# Designing a minibinder for an HPt domain-containing protein from Chloroflexota

Target, the HPt domain-containing protein: MEEQAIIDMPTYNELKELMGADFAVELIDTYNIETGALIEQLGQALTSGDVAVFGRCAHSIKSSSASLGALALSQQARELEMMGKANDLTGAGQKVEKLETDFLLVKQFLEELRNEP

Starting binder: SEALRRREDKLRRRLAYLRRFAALIGASDELLEEMYRFVAAHGATPEAVREAARYFGSQPDVTEQDSYMMLLVLGNAHKRIAKLREEIARLRGQ

Backbone model:
Amino acid sequence: MEEQAIIDMPTYNELKELMGADFAVELIDTYNIETGALIEQLGQALTSGDVAVFGRCAHSIKSSSASLGALALSQQARELEMMGKANDLTGAGQKVEKLETDFLLVKQFLEELRNEP
Amino acid sequence: SEALRRREDKLRRRLAYLRRFAALIGASDELLEEMYRFVAAHGATPEAVREAARYFGSQPDVTEQDSYMMLLVLGNAHKRIAKLREEIARLRGQ
């Protein structure tokens, strides 16, 4: 089974080509801050049992990650979104923990990309 | 003219990119057009974009975060699209 890249480079390169390298930097910076906050809110919603907030946070993490090419992270978020829609957060704790860990890898990789010419 | 075709291709690719981005966040074509018209009319200042994101995020289709990201992309794309359309019109008028 092939491992997914942290960032799908064709997706990221398309953003840069069509919107400009300076904008890609700004979008990465926005994504890192906003997605970090969303993951924190996702964890809080899990603890409080707020299934609706959990699903909305997961949805936003999924869509934002896909837009920058973080496709594996986006798939993890999609699984969490589906759990929220099913009103069943059984086993979500381990998935949220993995999402948090993998987001830090995505964040680090995106920071390296934004510093490239 | 090759210059005209290059600009038409760039325009087509940018419009297609916007539609793909909208699809990723779950926005309908109608919502995408509404957001685009907002940006075209009011610009994409940080204040305008954040306030608009709250408005669009109150709709059932997308979240406030989805709207914010889409509006940032539209603000950038609108400027590039407007420039391309101007250049295309100029080249066609030769």
């Amino acid at each position: 089974m092939e491992e997914q890249a942290i960032i799908d480079m064709p997706t990221y390169n398309e953003l840069k080509e069509l919107m400009g390298a300076d904008f890609a930097v700004e979008l990465i910076d926005t994504y890192n801050i906003e997605t970090g906050a969303l993951i924190e809110q996702l964890g809080q919603a899990l603890t409080s049992g707020d299934v609706a907030v959990f699903g909305r946070c997961a949805h936003s993490i999924k869509s934002s990650s896909a837009s920058l090419g973080a496709l594996a992270l986006s798939q993890q978020a999609r699984e969490l979104e589906m759990m929220g829609k099913a009103n069943d957060l059984t086993g979500a704790g381990q998935k949220v923990e993995k999402l948090e860990t993998d987001f830090l890898l995505v964040k680090q990789f995106l920071e390296e990309l934004r510093n490239e010419p | 003219s090759e210059a005209l075709r290059r600009r038409e291709d760039k325009l087509r690719r940018r419009l297609a990119y916007l539609r793909r981005f909208a699809a990723l966040i779950g926005a309908s074509d109608e919502l995408l057009e509404e957001m685009y018209r907002f940006v075209a009319a009011h610009g994409a200042t940080p204040e305008a974009v954040r306030e608009a994101a709250r408005y669009f995020g109150s709709q059932p289709d997308v979240t406030e975060q989805d709207s914010y990201m889409m509006l940032l992309v539209l603000g950038n794309a609108h400027k590039r699209i407007a420039k391309l359309r101007e250049e295309i019109a100029r080249l066609r008028g030769q």

Every structure and outcome here is computed, and none is measured.

## Contacts along binder helices 1 and 4

Problem: Arg20, on binder helix 1, forms a salt bridge with target Glu14. What does valine in place of Arg20 do?

Solution: The modelled interaction gets much weaker, so the starting design remains the current lead. Valine makes no lasting target contact, probably because it lacks both the reach and the charge to pair with Glu14.

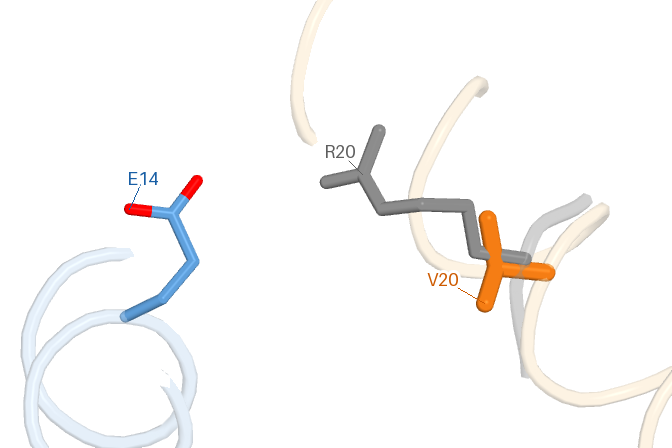
Valine (orange) in place of Arg20 (gray), with target Glu14 (blue). In every panel, a dashed line is a polar contact in that particular model; the description keeps to bonds found in a majority of the models.

Problem: Gln65, on binder helix 4, rests against target Glu34, Leu38 and Ser60. What about lysine in its place?

Solution: This mutant weakens the modelled interaction. Lysine forms a salt bridge with Glu34 and keeps Leu38 but leaves Ser60. The new pairing may not repay the cost of partly burying a charge.

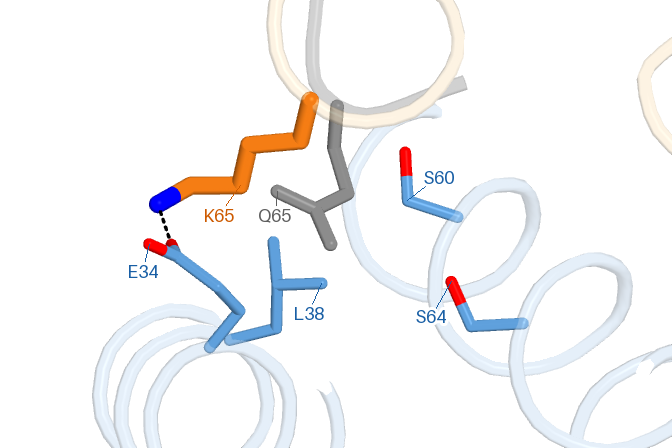
Lysine in place of Gln65, with target Glu34, Leu38 and Ser60.

Problem: Binder Asn76, on helix 4, hydrogen-bonds to the backbone of target Met19 and touches Met19 and Phe23. How does tryptophan fare in its place?

Solution: The modelled interaction gets weaker. Tryptophan holds only Phe23, which binder Leu72 no longer touches. Extra bulk seems a poor exchange for the backbone bond.

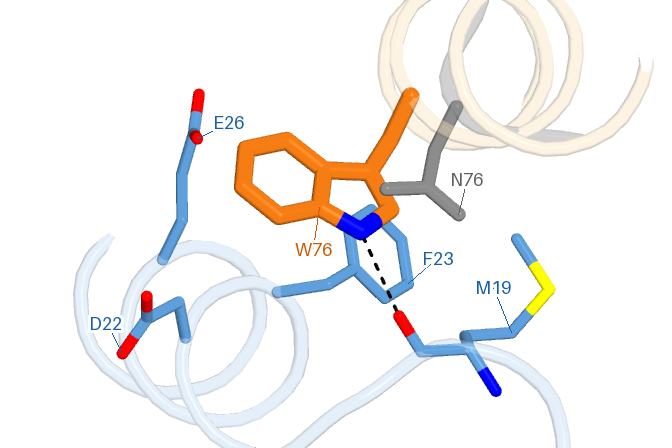
Tryptophan in place of Asn76, with target Met19 and Phe23.

Problem: Leu24, on binder helix 1, lies against target Ala66 and Ser67. What follows from glutamate in its place?

Solution: The modelled interaction is about the same, and the edit is not kept. Glutamate retains Ala66 but loses Ser67, suggesting that little depends on this leucine's hydrophobic packing.

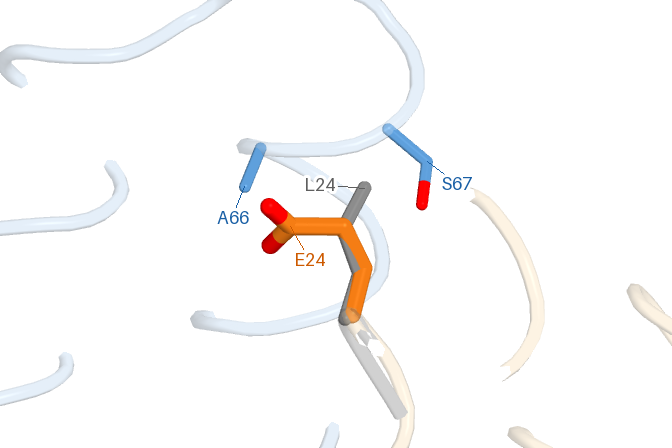
Glutamate in place of Leu24, with target Ala66 and Ser67.

Problem: Tyr17, on binder helix 1, covers target Glu14, Leu15, Leu18 and Met19. What happens with lysine in place of Tyr17?

Solution: A much weaker modelled interaction results, and the binder shifts. Lysine keeps Leu18 and pairs with target Glu17, while binder Arg13 loses both. A slender, charged chain probably cannot cover this largely hydrophobic patch as the ring does.

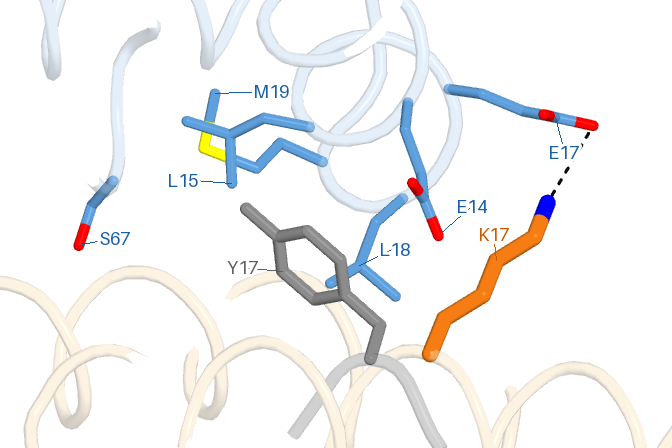
Lysine in place of Tyr17, with target Leu15, Glu17, Leu18 and Met19.

## Around target Met19, Glu34 and His59

Problem: The amide of binder Asn76 bonds to the target's Met19 backbone, beside Phe23. What does aspartate in place of Asn76 change?

Solution: The modelled interaction weakens sharply. Aspartate still touches Met19 and Phe23, but the hydrogen bond disappears. Though similar in shape, it cannot donate a hydrogen to a backbone carbonyl, and its charge likely suits these hydrophobic neighbours poorly.

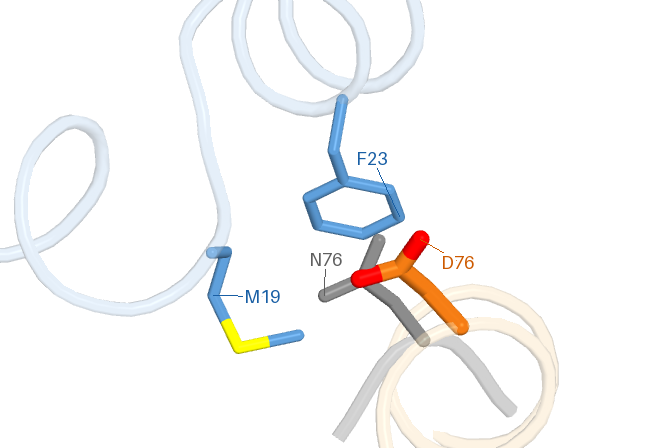
Aspartate in place of Asn76, with target Met19 and Phe23.

Problem: From binder helix 3, Arg50 makes a salt bridge with target Glu34. How does isoleucine do in its place?

Solution: The modelled interaction is weaker than the current lead's. Isoleucine has no steady hold on the target. Binder Tyr68 now touches Glu34, apparently without making up for the lost charge pair.

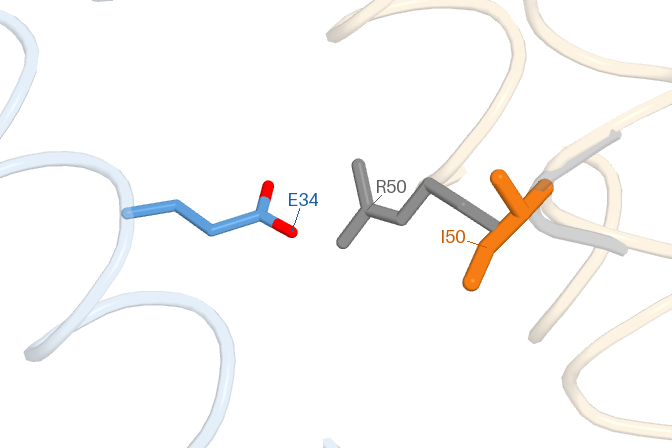
Isoleucine in place of Arg50, with target Glu34.

Problem: Binder Asn76 meets both Met19 and Phe23 of the target. What comes of phenylalanine in its place?

Solution: The modelled interaction becomes far weaker. The ring touches target Phe23 and Glu26 but leaves Met19, and binder Leu72 loses Phe23. As with tryptophan, aromatic contact seems unable to replace the backbone bond.

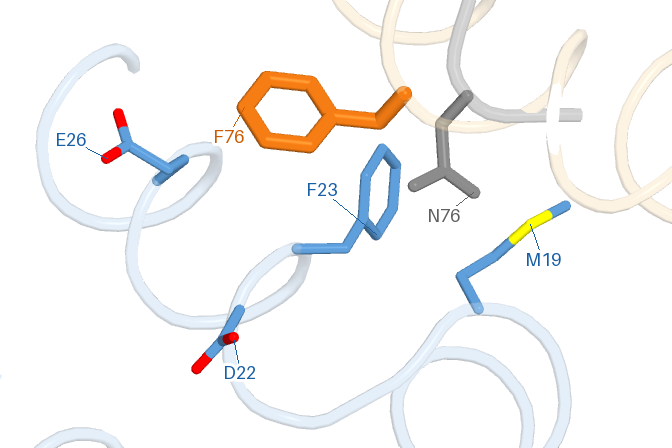
Phenylalanine in place of Asn76, with target Met19, Phe23 and Glu26.

Problem: Binder Gln65 sits against target Glu34, Leu38 and Ser60. What is the effect of arginine in its place?

Solution: It weakens the modelled interaction. Like lysine, arginine pairs with Glu34, keeps Leu38 and gives up Ser60. Together these mutants suggest that a neutral amide fits better than a long, positive chain.

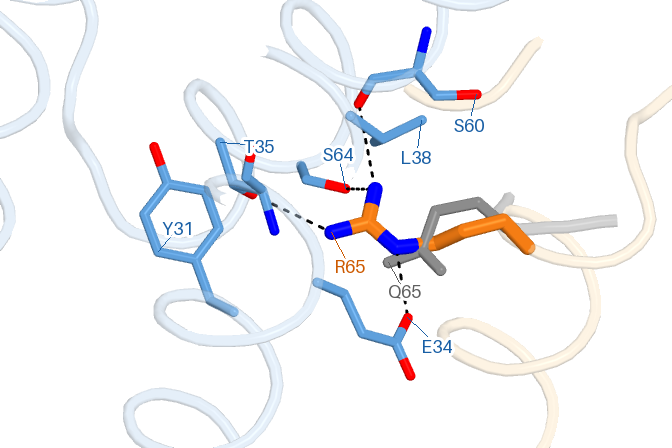
Arginine in place of Gln65, with target Glu34, Leu38 and Ser60.

Problem: Asp66, on binder helix 4, hydrogen-bonds to target His59 and Ser63. What about tyrosine in place of Asp66?

Solution: The modelled interaction loses strength. Tyrosine leans on target Ser60 and Ser63 without those bonds, and contacts elsewhere rearrange. This polar spot probably favors a compact hydrogen-bond acceptor.

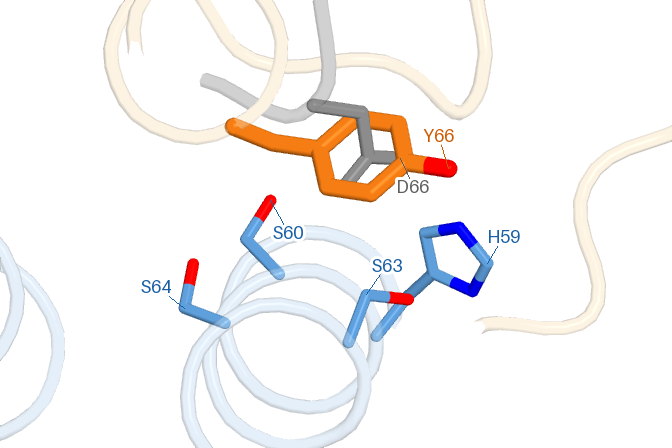
Tyrosine in place of Asp66, with target His59, Ser60 and Ser63.

## The target's hydrophobic stretch, Leu15 to Leu27

Problem: The ring of binder Tyr17 spans target Glu14, Leu15, Leu18 and Met19. How does arginine fare in its place?

Solution: The modelled interaction gets much weaker. Arginine keeps Glu14 and Leu18 and pairs with target Glu17, while binder Arg13 loses its own salt bridge there. Like lysine, it misses Leu15 and Met19, a likely source of the penalty.

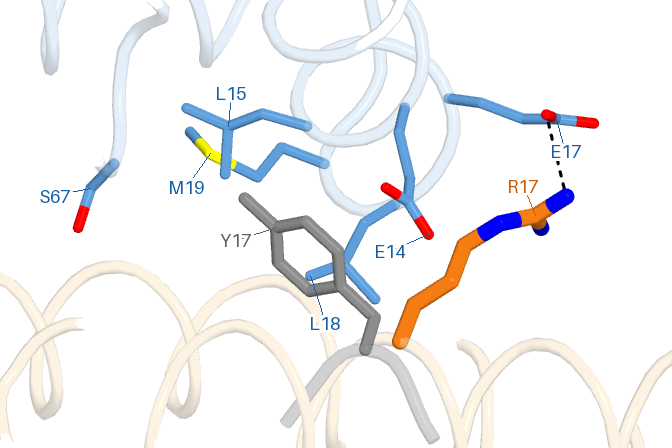
Arginine in place of Tyr17, with target Leu15, Glu17, Leu18 and Met19.

Problem: Binder Asn76 touches target Met19 and Phe23 while bonding to the Met19 backbone. What happens with glutamine in place of Asn76?

Solution: The modelled interaction gets stronger, and this mutant becomes the current lead. Glutamine keeps those contacts and, alone among the replacements here, the hydrogen bond, although binder Arg80 loses its bond to Met19. The longer chain may position the amide better, but the contacts alone do not explain the gain.

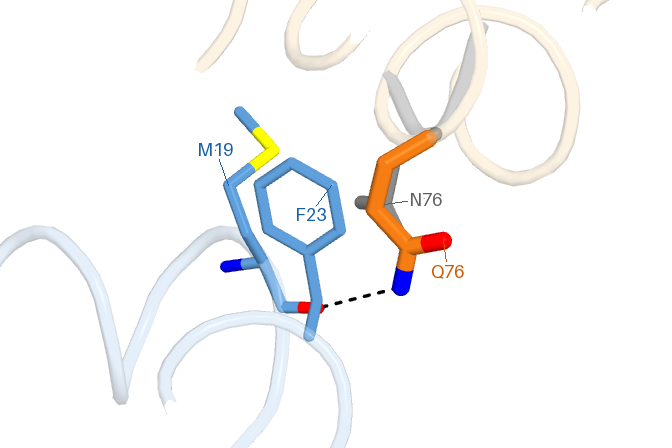
Glutamine in place of Asn76, with target Met19 and Phe23.

Problem: Met69, on binder helix 4, nestles against target Leu27. What does alanine in place of Met69 do?

Solution: The modelled interaction is far weaker than the current lead's. Alanine makes no lasting target contact, and its lone methyl group probably leaves a gap in the hydrophobic packing.

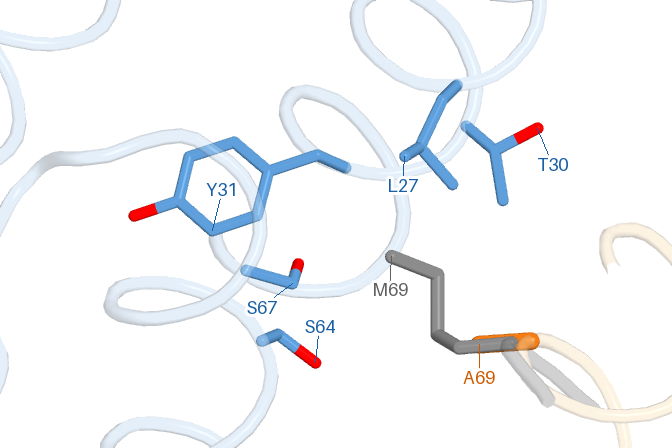
Alanine in place of Met69, with target Leu27, Thr30 and Tyr31.

## Binder helix 1 and its surroundings

Problem: Binder Phe21 touches target Ser67. What changes with methionine in place of Phe21?

Solution: The modelled interaction holds about level, and the current lead keeps phenylalanine. Methionine also reaches Ser67, suggesting that an aromatic ring is not essential here.

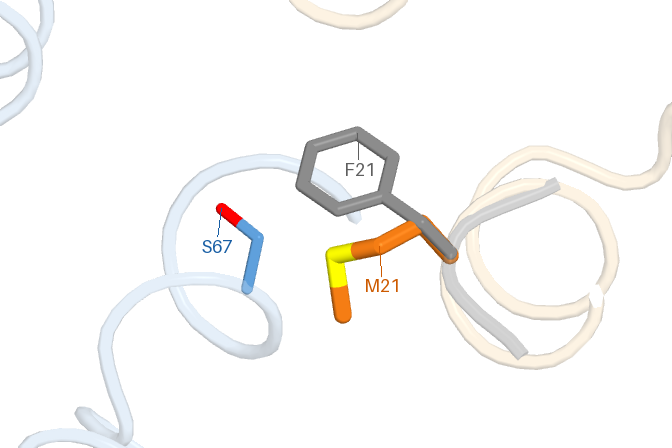
Methionine in place of Phe21, with target Ser67.

Problem: Binder Arg14 lies against target Leu18 and hydrogen-bonds to its backbone. What comes of valine in place of Arg14?

Solution: The modelled interaction strengthens, and the edit joins Gln76 in the current lead. Valine still touches Leu18, without the hydrogen bond. A compact hydrophobic group may suit that leucine better than a flexible, charged one, though no new contact accounts for the gain.

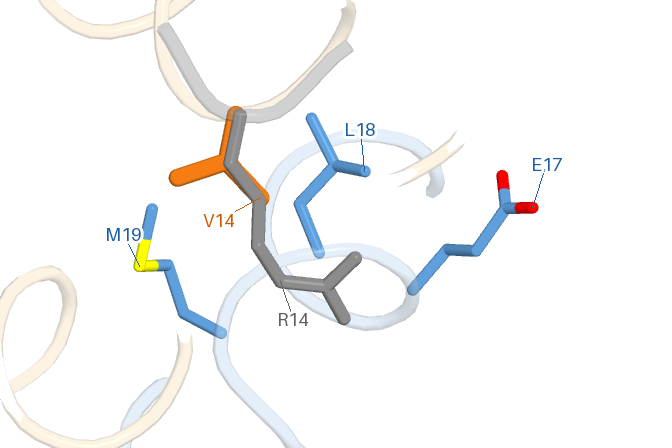
Valine in place of Arg14, with target Glu17, Leu18 and Met19.

Problem: Binder Ala23 has no steady contact with the target. How does lysine fare in its place?

Solution: The modelled interaction is essentially unchanged, so alanine stays. Lysine finds no target partner either, presumably because the position lies outside the interface.

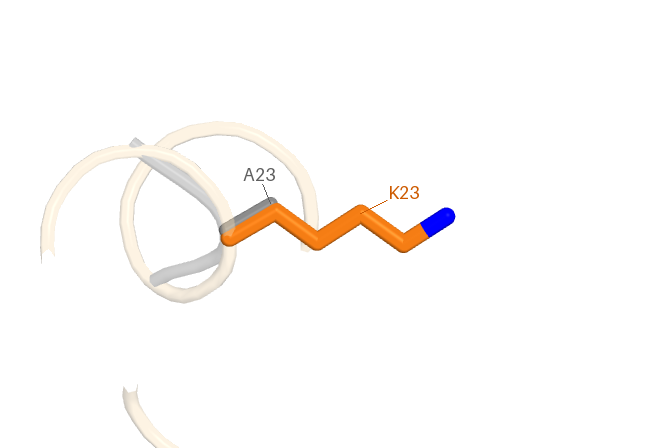
Lysine in place of Ala23, with no target residue near enough to show.

## The whole interface

The best design carries valine in place of Arg14 and glutamine in place of Asn76. Its modelled interaction is much stronger than the starting design's, and its interface is predicted with confidence.

Final binder: SEALRRREDKLRRVLAYLRRFAALIGASDELLEEMYRFVAAHGATPEAVREAARYFGSQPDVTEQDSYMMLLVLGQAHKRIAKLREEIARLRGQ

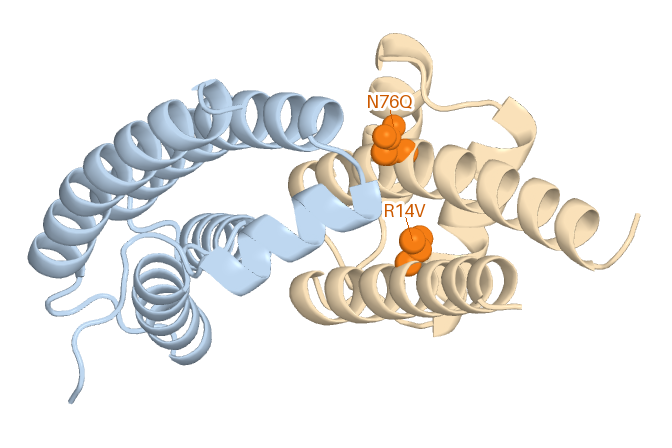
The final complex, with the target pale blue, the binder pale orange, and binder Val14 and Gln76 as orange spheres.

The predictions favor a binder that covers the target's hydrophobic stretch: tyrosine at binder position 17 over target Leu15, Leu18 and Met19, a compact valine at 14 against target Leu18, and a long hydrophobic chain at 69 reaching target Leu27. At binder position 76 they favor a neutral amide, preferably glutamine, bonded to the target's Met19 backbone.

Around this patch, they favor binder arginines at 20 and 50 for target Glu14 and Glu34, glutamine at 65 against target Leu38 and Ser60, and aspartate at 66 for target His59 and Ser63. Binder positions 21, 23 and 24 tolerate the edits tried.

On the binder, the predictions argue against positive chains at 17 or 65, aromatic or acidic ones at 76, a bulky ring at 66, a tiny side chain at 69, and short hydrophobic ones at 20 or 50. A new salt bridge is no assurance of stronger predicted binding when it costs existing contacts.